Target, dihydroneopterin aldolase from the TACK group: MREDPARRFFAQDLSDRERAAFEAGIALATLYHQFIGAPLPSTRRGVRALERAMEEAVKQQPYREHVEVHIERGGRRGRRGPYGYGSLTGEALRARVVVRYGRARVYAALRYVPELKFPLMYVERVEEC

Starting design, a 75-residue minibinder: GKKLSLEEIVDMFIEVLKADPEDQEEKFQKLYEELQEFLDENDPDQQIIAIILIEIYTKVILENLKYLIYLKKSQ

Predicted complex (target, then binder):
Amino acid sequence: MREDPARRFFAQDLSDRERAAFEAGIALATLYHQFIGAPLPSTRRGVRALERAMEEAVKQQPYREHVEVHIERGGRRGRRGPYGYGSLTGEALRARVVVRYGRARVYAALRYVPELKFPLMYVERVEEC
Amino acid sequence: GKKLSLEEIVDMFIEVLKADPEDQEEKFQKLYEELQEFLDENDPDQQIIAIILIEIYTKVILENLKYLIYLKKSQ
């Protein structure tokens, strides 16, 4: 079992489920705030390359079992920034992460929710393992 | 030419990230040589990818390594 040297700084009674949800939130927020505003490649191949790099970068942090990143291209409204190329917006960025901590696994997502007009980060599912 | 494709450069980047921390700097140096060719190309997608990969490595990965070392010392 891998030791968690930060465990002693967390509440004594924090459950594995609570810790996994906390770590999933950090993963999604880091992904969002690190990459929003970045220039986007103009081709599907370029966007796929960016998606792969983002997935692996986030996956290197502790407890991340799986990371998926999907960037929707601008489509029919394809707005370019002041220098002639598009940038990653909250409307375009989708992600899913799976975090395992101890006996808990959390599935969390980031996506733009039109009803809220907001790129929402939320826990989809929590399970024991 | 032996220029790497977008897919090959990202594969190489992923191998750098997966490497043991003590080997990452050397492996990144080899990748950086390939990224310089991407930066020199008149191809905006290659330039964008190279810039982003360099930024990820220098900012996120080095900060993560420092954080992990700190956590080890706290034990």

Binder helix 1 lay along the target helix running from R45 to Q60, with binder E7 and D11 forming salt bridges to target R45 and R52. Binder helix 3 covered target Q34, F35, L50 and the loop from P39 to T43, while helix 4 reached target P5. All structures and changes in binding described here were computed, not measured.

## Variant 1: V10→Q

With V10→Q, predicted affinity worsened sharply. In helix 1, the valine had packed against target A49 and R52; with glutamine, no reliable complex emerged. A longer, polar side chain probably suited this close nonpolar contact poorly.

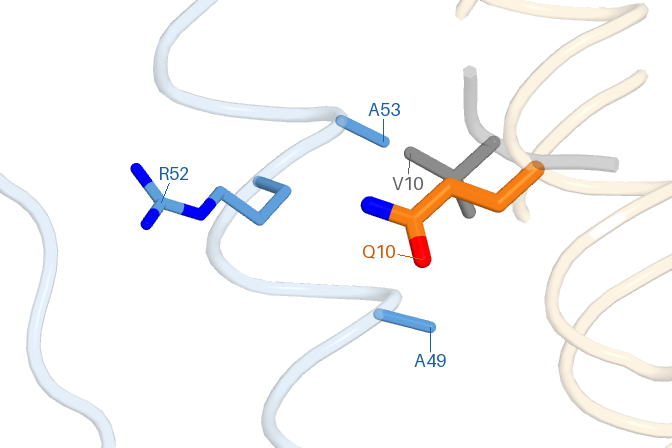
V10→Q near target A49, R52 and A53, with the old side chain gray, the new one orange and target residues blue. Dashes in these pictures mark polar contacts in a single prediction; the text follows the consensus of the predictions, so the two can differ.

## Variant 2: I14→Y

Predicted binding by the I14→Y variant trailed far behind that of the running best. The isoleucine, one turn further along helix 1, had rested against target E56. Tyrosine yielded no trustworthy placement, perhaps because its ring was too bulky to fit between the helices.

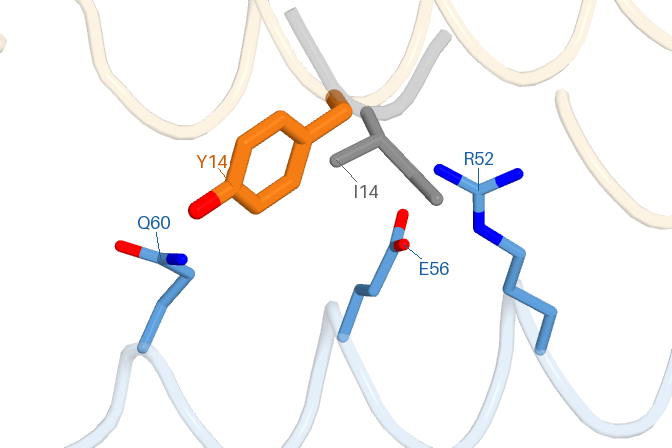
I14→Y near target R52, E56 and Q60.

## Variant 3: L6→I + L17→I + K18→R

The L6→I + L17→I + K18→R form was predicted to grip the target more tightly. In helix 1, position 6 left target R45 and only grazed G46 and A49, while position 17 stayed against target E56, A57 and Q60. Where lysine had brushed target E56, arginine packed against it and formed a salt bridge. That pairing plausibly helped, though it was not isolated. All three substitutions were carried forward.

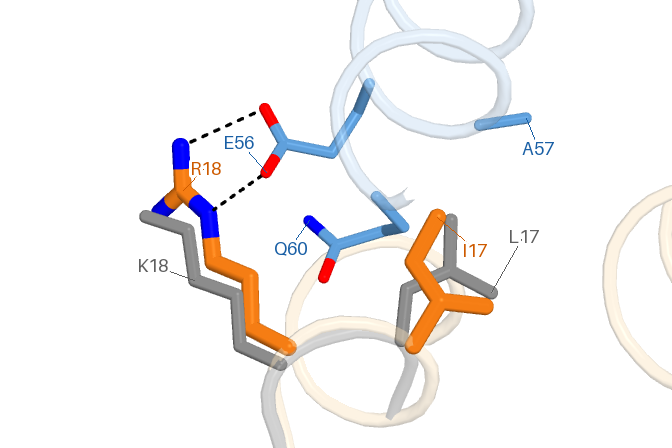
L17→I + K18→R near target E56, A57 and Q60.

## Variant 4: N64→D

N64→D lowered the predicted affinity. This loop asparagine had hydrogen-bonded to the backbone of target Q60 and packed on Q61; aspartate made only a hydrogen bond to Q61. Aspartate lacks asparagine's amide donor, which may explain the lost backbone bond.

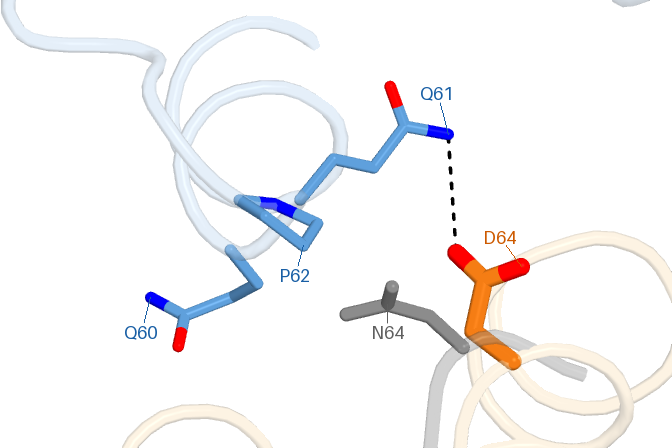
N64→D near target Q60, Q61 and P62.

## Variant 5: I17→L + R18→K + V60→F

Modelled binding by I17→L + R18→K + V60→F fell short of the running best. Leucine kept the contacts of position 17, but lysine gave up the salt bridge to target E56. In helix 3, phenylalanine added target A57 to valine's contacts with T30 and Q34. The lost bridge may have mattered, though the ring could also have contributed.

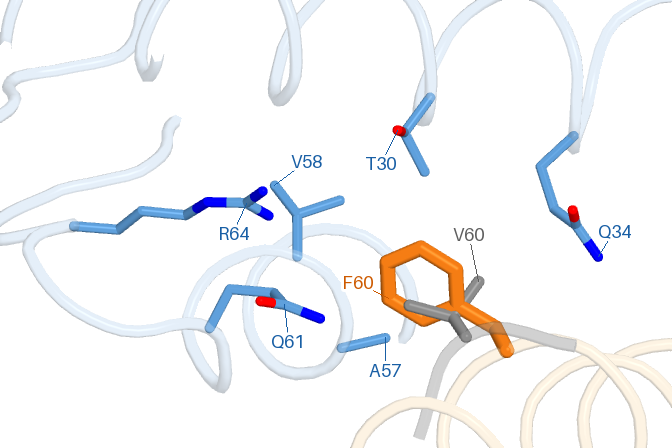
V60→F near target T30, Q34, A57, V58, Q61 and R64.

## Variant 6: I14→M + I56→L + L68→Y

The I14→M + I56→L + L68→Y form was expected to hold the target far less tightly. Methionine still packed on target R52 and E56, and leucine in helix 3 added target M54 and A57 to F35 and A53. Tyrosine in helix 4 lost a faint touch on target Q60 and P62. These contacts did not explain so large a drop.

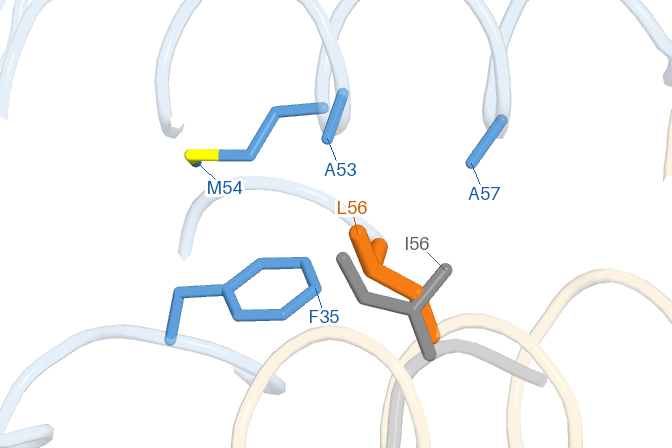
I56→L near target F35, A53, M54 and A57.

## Variant 7: L68→K + K72→T

For L68→K + K72→T, computed affinity declined. Neither new helix 4 residue made lasting contact with the target, although L68 had grazed target Q60 and P62. Binder I14 and I17 also lost some packing, suggesting an indirect effect.

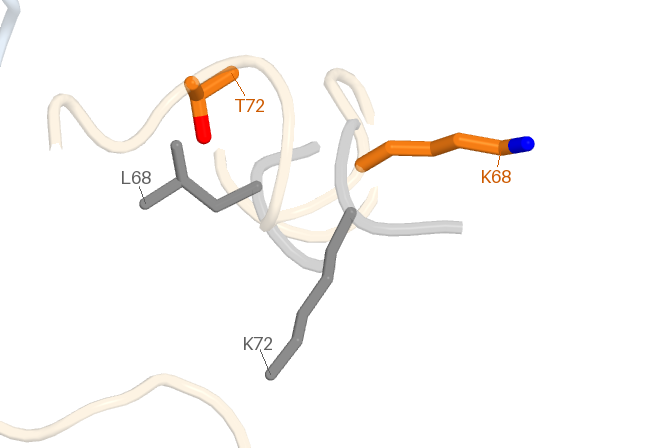
L68→K + K72→T, with the old binder laid onto the new pose and no target residue close enough to draw.

## Variant 8: I48→L + V60→A

Predicted binding by I48→L + V60→A lagged far behind the running best. In helix 3, leucine kept target P39, L40 and P41 and added Y85. Alanine scarcely reached target Q34, where valine had packed on both T30 and Q34. Leaving that surface uncovered was a plausible cause, though the substitutions were not separated.

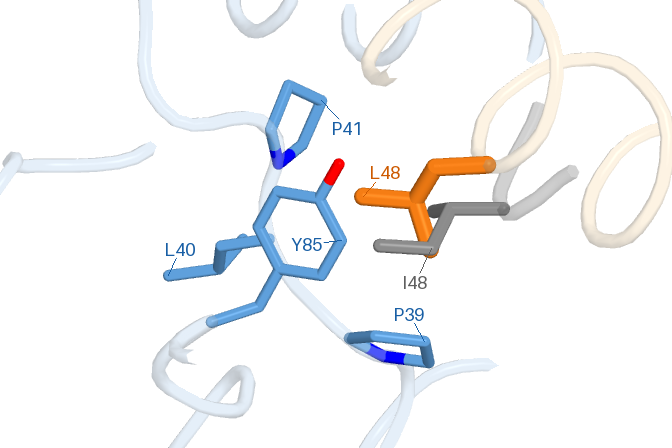
I48→L near target P39, L40, P41 and Y85.

## Variant 9: F13→Y + I52→L + K59→F

The F13→Y + I52→L + K59→F form had a much weaker predicted grip. In helix 1, tyrosine stayed on target A53 and added a hydrogen bond to its backbone. In helix 3, leucine kept target L50, and phenylalanine packed on target T30 and Q34, where lysine had only skimmed Q34. Binder I14 and I17 lost some packing, but the contacts pointed to no single cause.

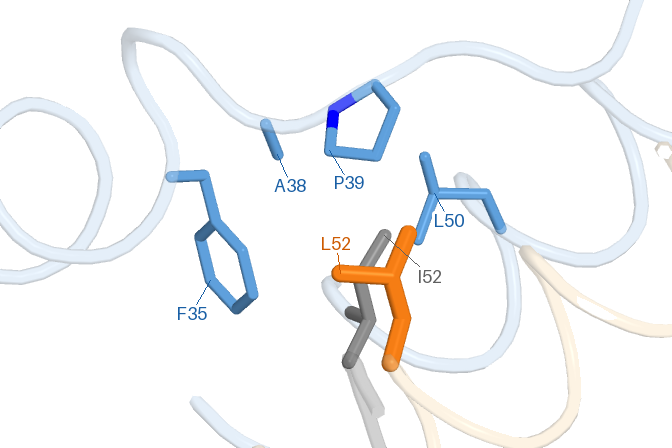
I52→L near target F35, A38, P39 and L50.

## Variant 10: I52→N

I52→N improved the predicted affinity. Asparagine preserved isoleucine's packing on target L50 and added a hydrogen bond to the backbone of target P39. Its amide probably satisfied a loop carbonyl that a hydrocarbon side chain could not. N52 joined the running best.

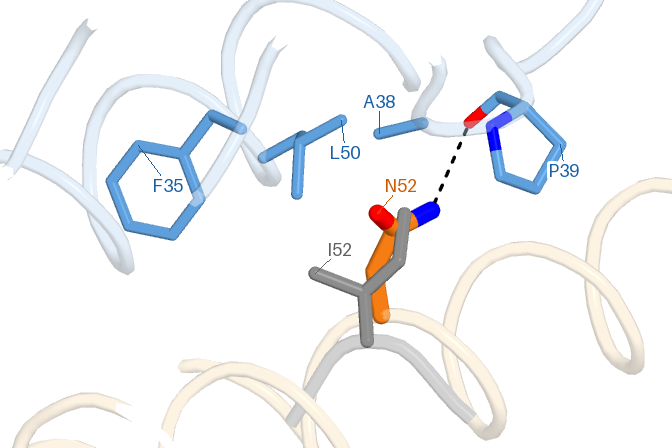
I52→N near target F35, A38, P39 and L50.

## Variant 11: E55→H + L68→R

Modelled binding by E55→H + L68→R surpassed that of the running best. In helix 3, glutamate had made no lasting contact, whereas histidine hydrogen-bonded to both the side chain and backbone of target Q34. Arginine traded leucine's packing on target P62 for a light touch on Q60. Histidine seemed the likelier contributor, but was not tested alone. Both were carried forward.

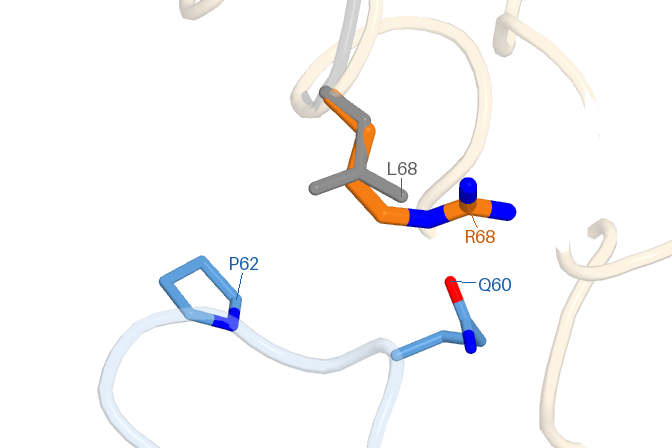
L68→R near target Q60 and P62.

## Variant 12: L71→Q + S74→N

The L71→Q + S74→N form was predicted to grip far less tightly. In helix 4, leucine had packed on target P5 and P62, and glutamine engaged neither; position 74 had no stable contact before or after. Binder H55 also lost its bonds to target Q34. The proline rings probably favored a nonpolar partner.

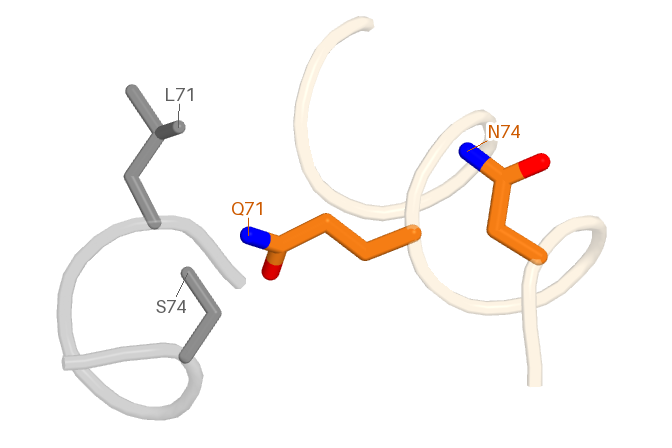
L71→Q + S74→N, with the old binder laid onto the new pose and no target residue near enough to draw.

## Variant 13: I48→V

With I48→V, predicted affinity was roughly maintained. The shorter valine still covered target P39, L40 and P41 but no longer reached Y85, suggesting that this contact was dispensable. The running best retained isoleucine.

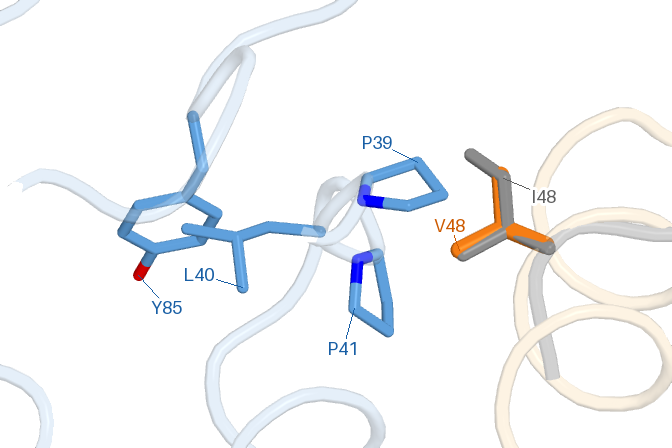
I48→V near target P39, L40, P41 and Y85.

## Variant 14: N42→D + L53→I

Computed binding by N42→D + L53→I trailed that of the running best. Loop position 42 had no lasting target contact in either form, and position 53 in helix 3 lost only a glancing touch on target A53. The contacts left this decline unexplained.

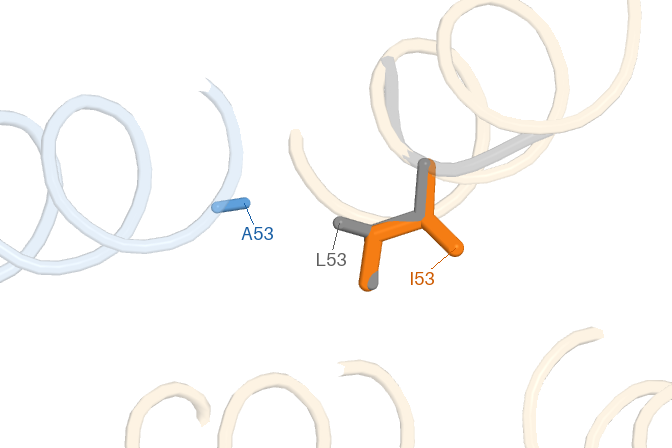
L53→I near target A53.

## Variant 15: R18→H + I48→V + I56→L

The R18→H + I48→V + I56→L form was expected to grip less tightly. Histidine replaced the salt bridge to target E56 with a hydrogen bond, valine again lost target Y85, and leucine added target A57 while binder V60 lost target T30 and Q34. Since I48→V alone had been tolerated, position 18 or 56 was more likely responsible.

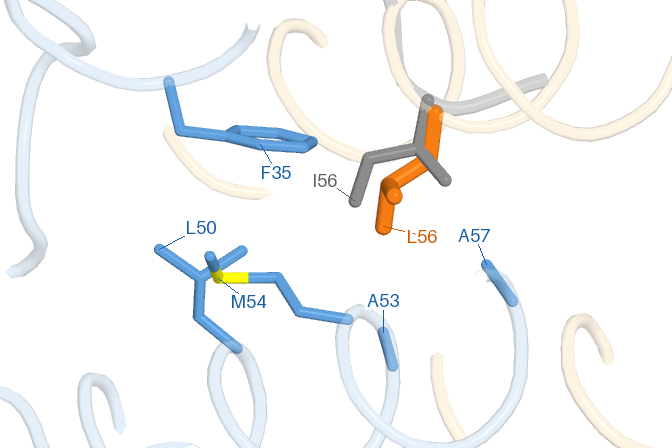
I56→L near target F35, L50, A53, M54 and A57.

## Variant 16: I48→M

I48→M left predicted affinity about the same. Methionine packed only on target P39, giving up L40, P41 and Y85, which again suggested a forgiving position. It was not carried forward.

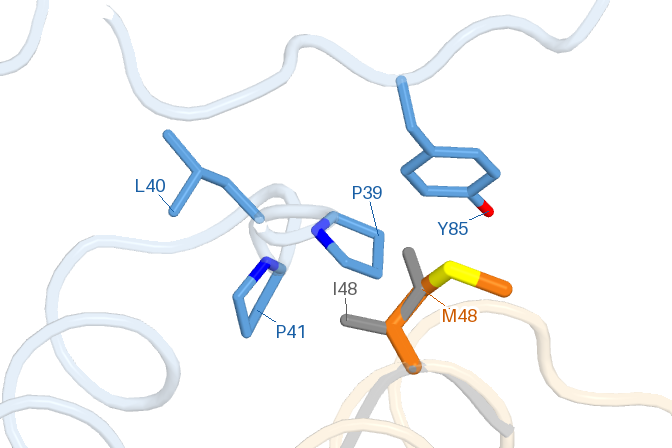
I48→M near target P39, L40, P41 and Y85.

## What the predictions favor

The overall best was variant 11, carrying L6→I + L17→I + K18→R + I52→N + E55→H + L68→R. It had a confidently modelled interface and far better predicted binding than the start.

Its sequence: GKKLSIEEIVDMFIEVIRADPEDQEEKFQKLYEELQEFLDENDPDQQIIAINLIHIYTKVILENLKYRIYLKKSQ

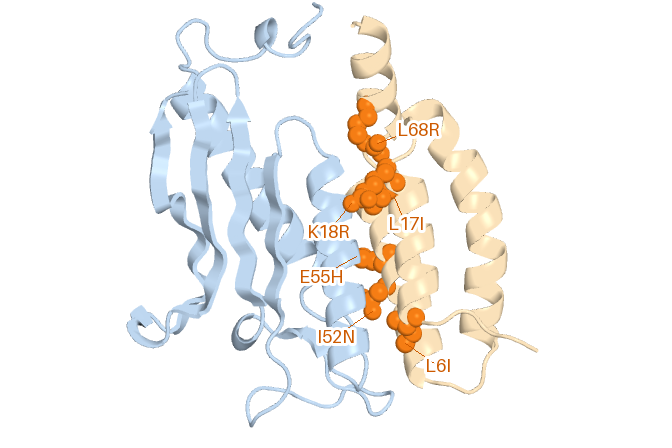
The whole final complex, with the target pale blue, the binder pale orange and side chains that differ from the start as orange spheres.

Along the target's R45 to Q60 helix, the predictions favor compact nonpolar side chains at binder positions 10, 14 and 17, flanked by complementary charges: binder E7, D11 and R18 opposite target R45, R52 and E56. In helix 3, they favor branched nonpolar residues at 56 and 60 over target F35 and its neighbors, with hydrogen bonds from binder D45, N52 and H55 to target S42, P39 and Q34. They also favor asparagine at binder position 64 and leucine at 71, against target P5 and P62, while position 48 tolerates isoleucine, valine or methionine.

The clearest things to avoid in the binder are glutamine at 10, tyrosine at 14 and aspartate at 64. Shrinking V60, making L71 polar, replacing R18 and putting leucine at 56 also look unfavorable, although each was seen only alongside other substitutions.